# Mutating a minibinder against a Thermogladius nuclease

The target was a GIY-YIG nuclease family protein from Thermogladius.

Target sequence: MKGLYVLVLALGEDLRVVTRGGRVFDLPRGVYFYVGSARGPGGVESRVRRHISKSKRLFWHIDYVTSNPGARVLGYFAVTGKGIREYVLSTLLSEVFEPVKGFGSSDDPAAVSHMFRCQWSIPECLERVSRTLGGLGVTVKFIRAP

Starting minibinder: MDPQRKLVLQAAPGILEVYMMGYPDEEAKGQVIEYFKKVAAEDEEAKEEIKALLEELLENPKVSEENKEQIRKTLASL

Computed backbone of the complex, before any changes:
Amino acid sequence: MKGLYVLVLALGEDLRVVTRGGRVFDLPRGVYFYVGSARGPGGVESRVRRHISKSKRLFWHIDYVTSNPGARVLGYFAVTGKGIREYVLSTLLSEVFEPVKGFGSSDDPAAVSHMFRCQWSIPECLERVSRTLGGLGVTVKFIRAP
Amino acid sequence: MDPQRKLVLQAAPGILEVYMMGYPDEEAKGQVIEYFKKVAAEDEEAKEEIKALLEELLENPKVSEENKEQIRKTLASL
């Protein structure tokens, strides 16, 4: 299935990530939401399987996080619908959640990010994600990681 | 059932499963358990779905016996 997704991941411990480009991200333990898109033949399912894998070449900022032993992909919200762009989702989530500034958006304004920290209880954060996605008039379902 | 609640109930069992298998965040585990109790008290359809999800976790061999006992106590309180 091609489209957009919101990856849900947990960090069991504080994590410092140093990317190839020298960017440093300090990520406190907790739950995070990552906005992504997949247009390749395997679609979103294949892309999330790559995020789950610990054995991969580090390319995206998210790879530096998900390759860590302390990171666990919990699942993802699959967003199905035409015309919805990745930046629309990331912009809407930045209005709700604390952004990890510059994560996955190296040339974007500091207020735009693809990674967001859950700063409420986990059920409250899930409700806020669900409301944000529901407001887009698209089909949304949650798929649990194996 | 409210569509947003349905999405949360689809997500929460996976989060709970990870924490019940020993991922170190007892606060997060407690938050999900308390949410299940609250929702089950408010919505009979959601209550039955939550019971089914918790029973599935009892069959998961990766969940410790200590955590299975916590799941059993949660089920008994619904």

All structures and binding outcomes below were predicted by computer, and none was measured.

## Step 1: Position 4

The first mutation changed the binder's glutamine 4 to leucine. In the first helix, Gln4 had rested against the target's Ser130 and Arg131.

The variant ranked about the same as the starting design and was not kept. Leucine retained those neighbors and reached the target's Glu127, while the binder's Tyr35 lost its hydrogen bond to that glutamate. These polar surroundings probably offered little reward for a hydrophobic side chain.

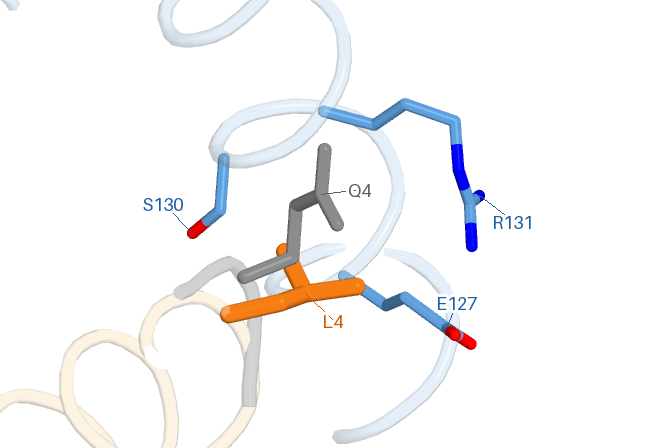
Glutamine 4 to leucine near Glu127, Ser130 and Arg131, with the old side chain gray, the new one orange and the target's residues blue. Throughout, dashed lines are the polar contacts of just the one model drawn; the text goes by what most predictions agree on, which may be fewer bonds.

## Step 2: Position 56

In the binder's third helix, glutamate 56 was changed to aspartate. Glu56 had made no lasting contact with the target.

The ranking was essentially unchanged, and glutamate stayed. Aspartate also made no lasting contact, so shortening the side chain while preserving its charge apparently mattered little.

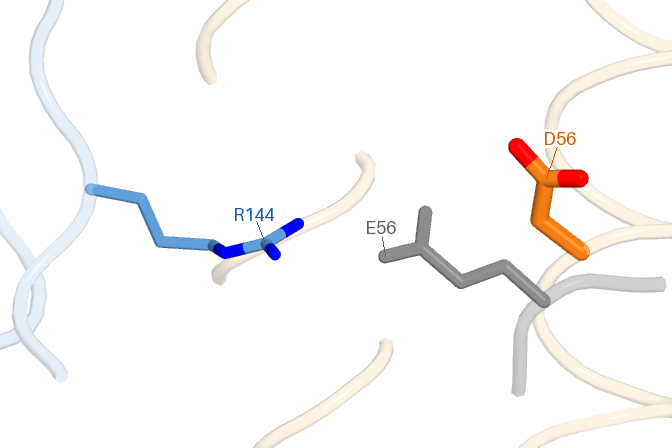
Glutamate 56 to aspartate, with the target's Arg144.

## Step 3: Position 15

Next came isoleucine 15 to glutamine, in the binder's first helix. Ile15 had nestled among the target's Leu74, Ile122 and Leu126.

This design ranked worse and was dropped. Its position on the target could not be predicted reliably. Burying a polar amide among hydrophobic side chains, with few hydrogen-bond partners to replace water, was the likely cost.

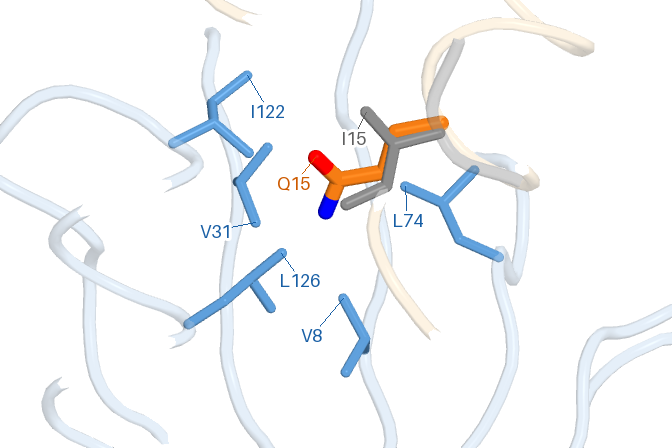
Isoleucine 15 to glutamine, with the target's Leu74, Ile122 and Leu126.

## Step 4: Position 11

One helical turn earlier, the binder's alanine 11 was mutated to lysine. Its methyl group had sat against the target's Leu126 and Phe142.

The result ranked far worse, with no dependable binding arrangement, and alanine remained. Lysine probably brought both too much bulk and an unwelcome charge to a tight, hydrophobic spot.

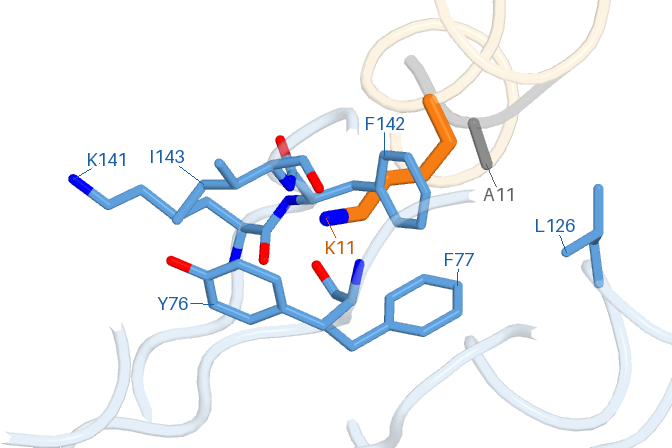
Alanine 11 to lysine, overlaid on the earlier design's pose, near the target's Phe77, Leu126 and Phe142.

## Step 5: Positions 10, 25 and 35

This step combined glutamine 10 to serine, aspartate 25 to glutamate and tyrosine 35 to arginine. Gln10 had grazed the target's Phe142, and Asp25, in the binder's loop, had formed a salt bridge with the target's Arg29. Tyr35, in the second helix, had leaned on the target's Pro123 and hydrogen-bonded to Glu127.

The combination ranked far worse and was discarded. Its placement was uncertain. Losing an aromatic ring against proline or altering the salt bridge's reach could have hurt, but the effects could not be separated.

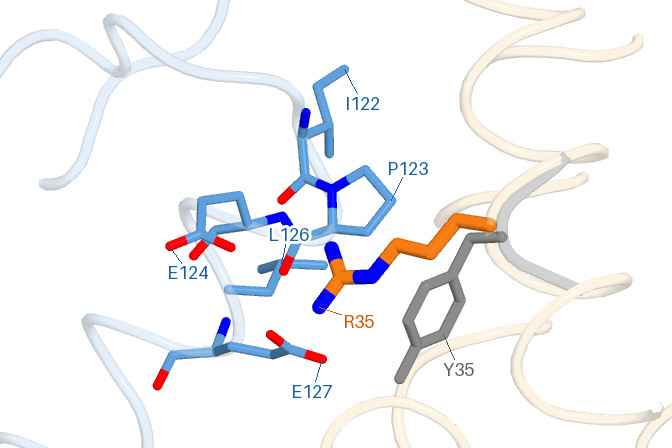
Tyrosine 35 to arginine, overlaid on the earlier design's pose, near the target's Pro123 and Glu127.

## Step 6: Positions 7, 10 and 32

The binder next received leucine 7 to tyrosine, glutamine 10 to methionine and valine 32 to leucine. Leu7 had lain against the target's Ser130, Val140 and Lys141. Gln10 had only brushed the target's Phe142, and Val32 its Pro123.

This variant ranked far better and became the best design so far, carrying all three mutations forward. Tyr7 met the target's Ser130, Leu133 and Val140, Met10 skimmed Val140 through Phe142, and Leu32 settled against Pro123. The binder's Ala11 and Ile15 also gained contact with the target's Phe77 and Phe142, respectively, although its Tyr23 lost some loop and strand contacts. Fuller hydrophobic packing was a plausible explanation, but this step could not credit any one mutation.

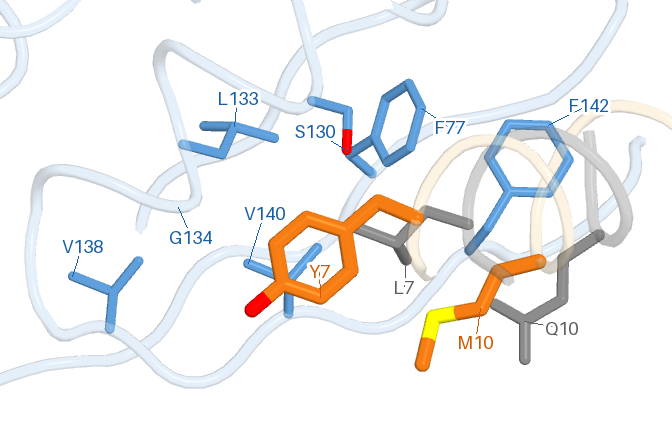
Leucine 7 to tyrosine and glutamine 10 to methionine, with the target's Ser130, Leu133, Val140 and Phe142.

## Step 7: Positions 8, 23 and 28

Valine 8 to glycine, tyrosine 23 to lysine and alanine 28 to leucine were tried together. The binder's Val8 had contacted the target's Leu126 and Glu127, and its Ala28 had grazed Ile122. From the binder's loop, Tyr23 had pressed against the target's Ala10 and Arg72 and hydrogen-bonded to the backbone of Gly12 and Gly70.

The design ranked far worse than the best so far, could not be placed reliably and was set aside. Glycine removes packing and tends to loosen helices, while lysine lacks tyrosine's ring and hydroxyl. Either change might have contributed, as might the added bulk at position 28.

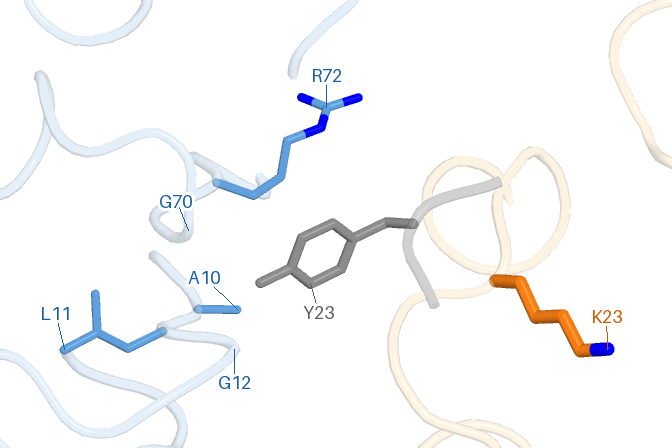
Tyrosine 23 to lysine, overlaid on the earlier design's pose, near the target's Ala10, Gly12, Gly70 and Arg72.

## Step 8: Positions 4, 8 and 11

The binder's first helix received glutamine 4 to tyrosine, valine 8 to arginine and alanine 11 to methionine. On the target, Gln4 had touched Arg131 and made a backbone hydrogen bond with Ser130. Val8 had met Leu126 and Glu127, and Ala11 had met Phe77 and Phe142.

These mutations ranked far worse as a group, leaving the binding geometry unresolved, and none was retained. All enlarged side chains on the face of the helix nearest the target, so crowding was a reasonable suspect.

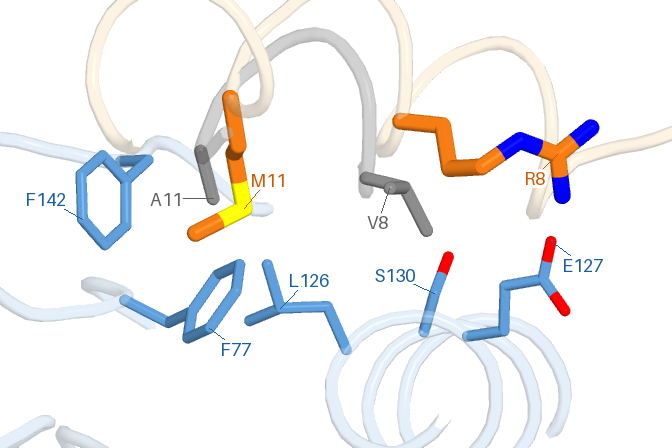
Alanine 11 to methionine and valine 8 to arginine, overlaid on the earlier design's pose, near the target's Phe77, Leu126, Glu127 and Phe142.

## Step 9: Position 10

Mutating methionine 10 to glutamine restored the binder's original residue. Met10 had lightly touched the target's Val140, Lys141 and Phe142.

The reversal ranked worse, so methionine stayed. Glutamine hydrogen-bonded to the backbone of the target's Phe142, and the binder's Tyr23 regained a bond to the backbone of the target's Ala10, yet these did not compensate. Methionine thus seemed to have contributed to the gain in step 6, perhaps because covering this strand with a nonpolar chain cost less than removing water from an amide.

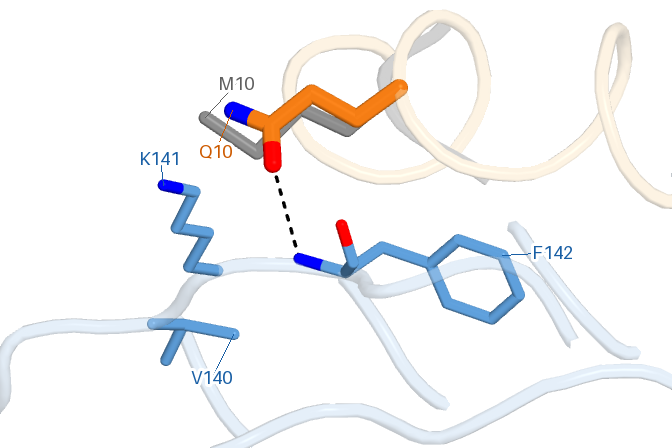
Methionine 10 to glutamine, beside the target's Val140, Lys141 and Phe142.

## Step 10: Position 25

In the binder's loop, aspartate 25 was changed to arginine. In the best design so far, Asp25 had been in only slight contact with the target's Arg29.

Arginine ranked far worse and was rejected. No trustworthy arrangement emerged. Placing a positive charge near Arg29 probably turned attraction into repulsion, though a disturbed loop shape was also possible.

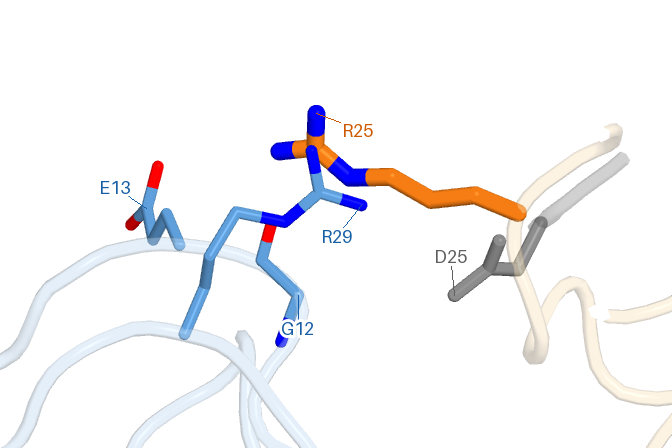
Aspartate 25 to arginine, overlaid on the earlier design's pose, near the target's Gly12, Glu13 and Arg29.

## Step 11: Positions 7, 8 and 10

This step joined tyrosine 7 to phenylalanine, valine 8 to glycine and methionine 10 to aspartate. The binder's Tyr7 had rested on the target's Ser130, Leu133 and Val140, its Val8 on Leu126 and Glu127, and its Met10 lightly on Val140 through Phe142.

The variant ranked far worse, had no reliable placement and went no further. Glycine and aspartate both form helices poorly and removed nonpolar surface here, making them likelier causes than the lost hydroxyl, although none was tested alone.

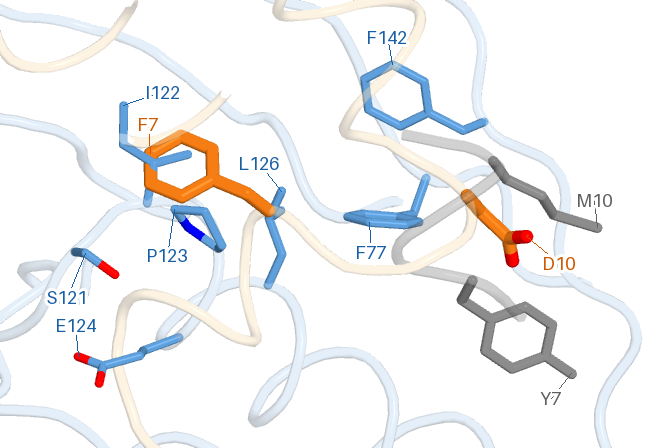
Tyrosine 7 to phenylalanine and methionine 10 to aspartate, overlaid on the earlier design's pose, with target residues including Phe77, Leu126 and Phe142.

## Step 12: Position 13

Within the binder's first helix, proline 13 was mutated to methionine. Pro13 had made no persistent contact with the target.

The mutation ranked better, giving a new best design so far. Methionine did not engage the target either, so its own contacts could not explain the gain. Proline lacks the backbone hydrogen that helices use for bonding, and replacing it may have steadied the helix. Elsewhere, the binder's Leu32 reached the target's Ile122 and its Glu27 formed a salt bridge with Arg29, while its Tyr7 drew back from Ser130 and Leu133.

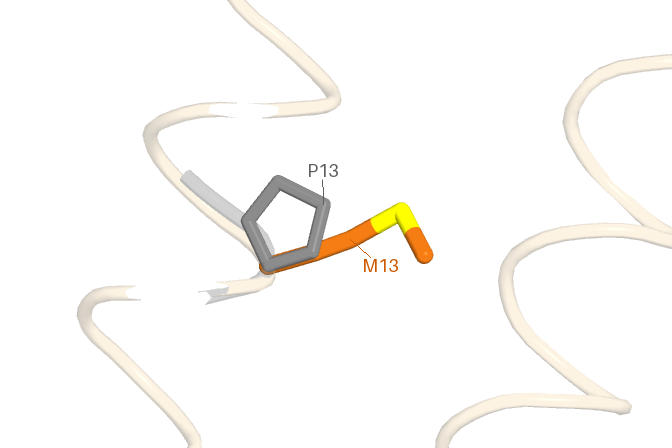
Proline 13 to methionine, with no target residue near enough to be drawn.

## Step 13: Positions 19, 31 and 32

Tyrosine 19 to glutamine, glutamine 31 to serine and leucine 32 to glutamate came together. The binder's Tyr19 had contacted the target's Leu74. In the second helix, Gln31 had touched the target's Ser121 and hydrogen-bonded to the backbone of Ile122, while Leu32 had covered Ile122 and Pro123.

This set ranked far worse and was abandoned, its binding mode uncertain. Putting polar or charged groups against hydrophobic target residues plausibly hurt, though no single mutation could be blamed.

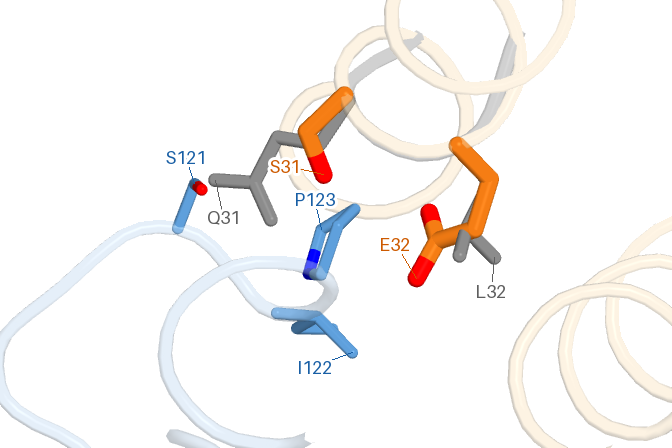
Glutamine 31 to serine and leucine 32 to glutamate, with the target's Ser121, Ile122 and Pro123.

## Step 14: Position 7

Changing tyrosine 7 to leucine returned this binder position to its starting residue. By now, Tyr7 had only glancing contact with the target's Ser130 and Val140.

Leucine ranked better and was carried into the new best design so far. It fitted against the target's Phe77, Ser130, Val140 and Lys141, although the salt bridge from the binder's Glu27 disappeared. The compact aliphatic chain apparently suited this space better than the ring, a reminder that a successful combination need not be ideal at every position.

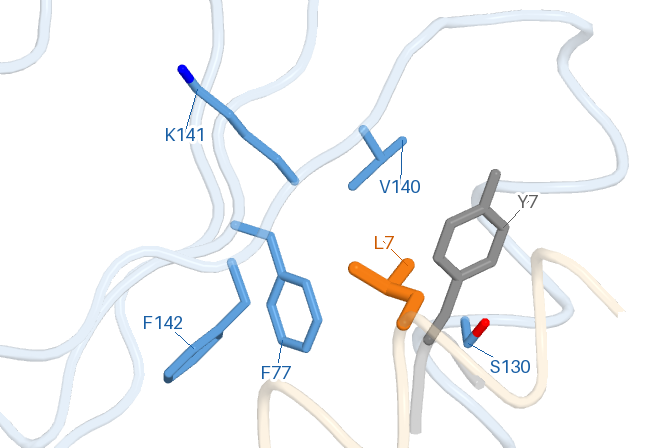
Tyrosine 7 to leucine, among the target's Phe77, Ser130, Val140 and Lys141.

## Step 15: Positions 7, 25 and 27

The next mutations were leucine 7 to asparagine, aspartate 25 to alanine and glutamate 27 to methionine. The binder's Leu7 had contacted the target's Phe77, Ser130, Val140 and Lys141. Its Asp25 had formed a salt bridge with the target's Arg29, which its Glu27 had just brushed.

Together they ranked far worse and were not adopted. Asn7 hydrogen-bonded to the backbone of the target's Val140 and Phe142 but kept packing only with Lys141, and neither Ala25 nor Met27 held a contact. The new bonds probably could not offset the combined loss of hydrophobic packing and charge pairing.

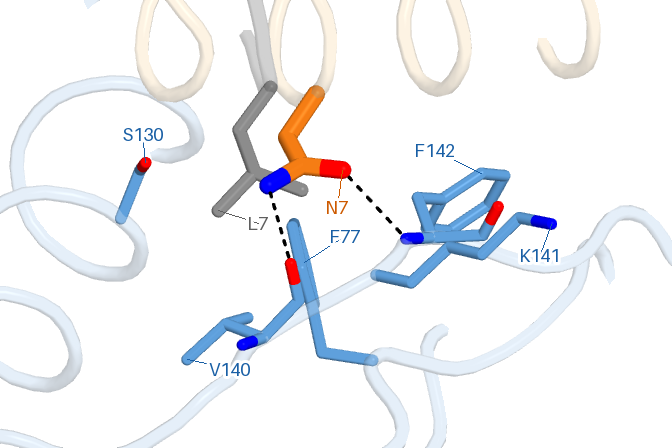
Leucine 7 to asparagine, with the target's Phe77, Val140, Lys141 and Phe142.

## Step 16: Position 11

The binder's alanine 11 was mutated to valine. Ala11 had been tucked against the target's Phe77, Leu126 and Phe142.

Valine ranked worse, and alanine was kept. The same target residues remained in contact, but the binder's Leu7 lost Phe77, Ser130 and Val140. Even this modest enlargement may have propped the helix away from the target, consistent with the earlier lysine and methionine variants.

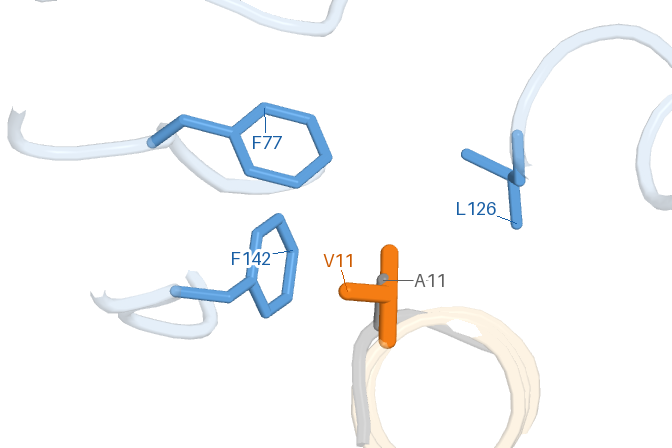
Alanine 11 to valine, against the target's Phe77, Leu126 and Phe142.

## Step 17: Position 31

The binder's glutamine 31 was changed to asparagine. Gln31 had lain against the target's Ser121 and hydrogen-bonded to the backbone of Ile122.

The two designs ranked about equally, so glutamine remained. Asparagine kept the Ser121 contact without the hydrogen bond, while the binder's Ile15 and Tyr19 gained contact with the target's Ile122. Either the bond was worth little or the extra packing made up for it.

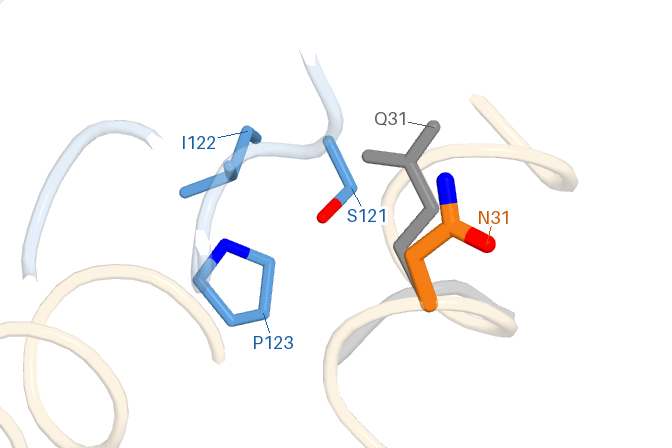
Glutamine 31 to asparagine, beside the target's Ser121, Ile122 and Pro123.

## Step 18: Position 12

In the binder's first helix, alanine 12 was mutated to histidine. Ala12 had only just reached the target's Leu126.

Histidine ranked worse and was not carried forward. Its ring contacted the target's Pro123 and Leu126, but the binder's Val8 lost Leu126, and its Leu32 lost Ile122 and Pro123. The ring seemed to gain its contacts by displacing neighbors that already fitted well.

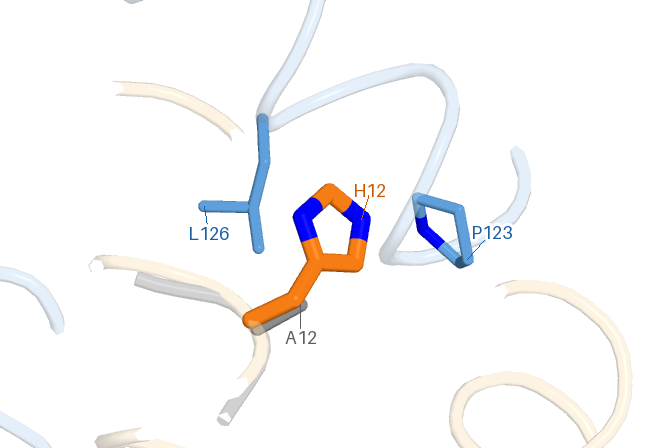
Alanine 12 to histidine, with the target's Pro123 and Leu126.

## Step 19: Positions 4, 17 and 32

This step combined glutamine 4 to asparagine, glutamate 17 to leucine and leucine 32 to valine. The binder's Gln4 had made a backbone hydrogen bond with the target's Ser130, its Glu17 a salt bridge with Arg144, and its Leu32 contacts with Ile122 and Pro123.

The variant ranked far worse and was discarded. Asn4 preserved the hydrogen bond, but Leu17 held no contact and Val32 merely grazed the target's Pro123. The binder's Leu7 and Ala11 also lost the target's Phe77. The missing salt bridge and thinner packing were both plausible causes.

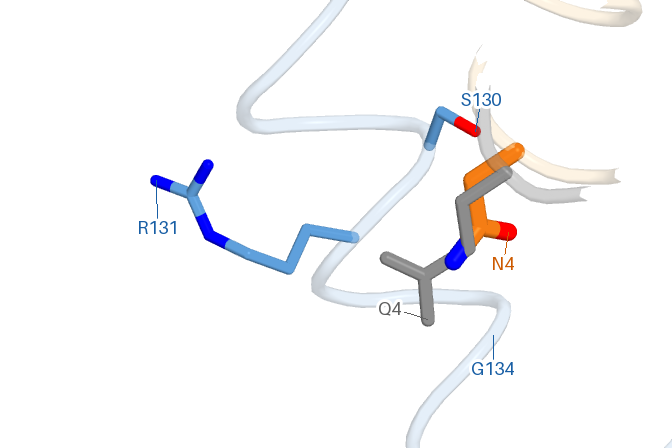
Glutamine 4 to asparagine, near the target's Ser130, Arg131 and Gly134.

## The final design and what the predictions favored

The best design overall came from step 14. It ranked far better than the start and had a confidently predicted interface. It retained glutamine 10 to methionine, proline 13 to methionine and valine 32 to leucine.

Final sequence: MDPQRKLVLMAAMGILEVYMMGYPDEEAKGQLIEYFKKVAAEDEEAKEEIKALLEELLENPKVSEENKEQIRKTLASL

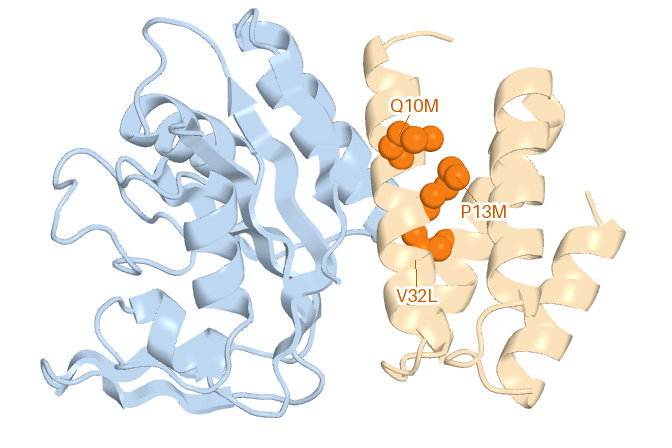
The final complex, with the target pale blue, the binder pale orange and side chains that differ from the start shown as orange spheres.

The predictions favored a closely fitting hydrophobic face on the binder's first helix. Leu7, Val8, Ala11 and Ile15 covered a target surface built around Leu74, Phe77, Leu126, Val140 and Phe142, and the binder's Val18 and Tyr19 extended the coverage at Leu74. Single mutations supported leucine at 7, small alanines at 11 and 12, a hydrophobic chain at 15, methionine over glutamine at 10, and methionine over proline at 13.

Around this core, the favored design paired the binder's Glu17 and Asp25 with the target's Arg144 and Arg29. Its Tyr23 offered a ring and hydrogen bonds near the target's Gly12, Gly70 and Arg72, while its Leu32 and Tyr35 covered Pro123. Apart from Asp25, these residues were changed only in combinations, so their individual importance was less certain. Binder positions 4, 31 and 56 tolerated the single mutations tried.

The predictions argued against extra bulk at binder positions 11 and 12, polar groups in the hydrophobic core, a positive charge facing the target's Arg29, and giving up close packing for new hydrogen bonds.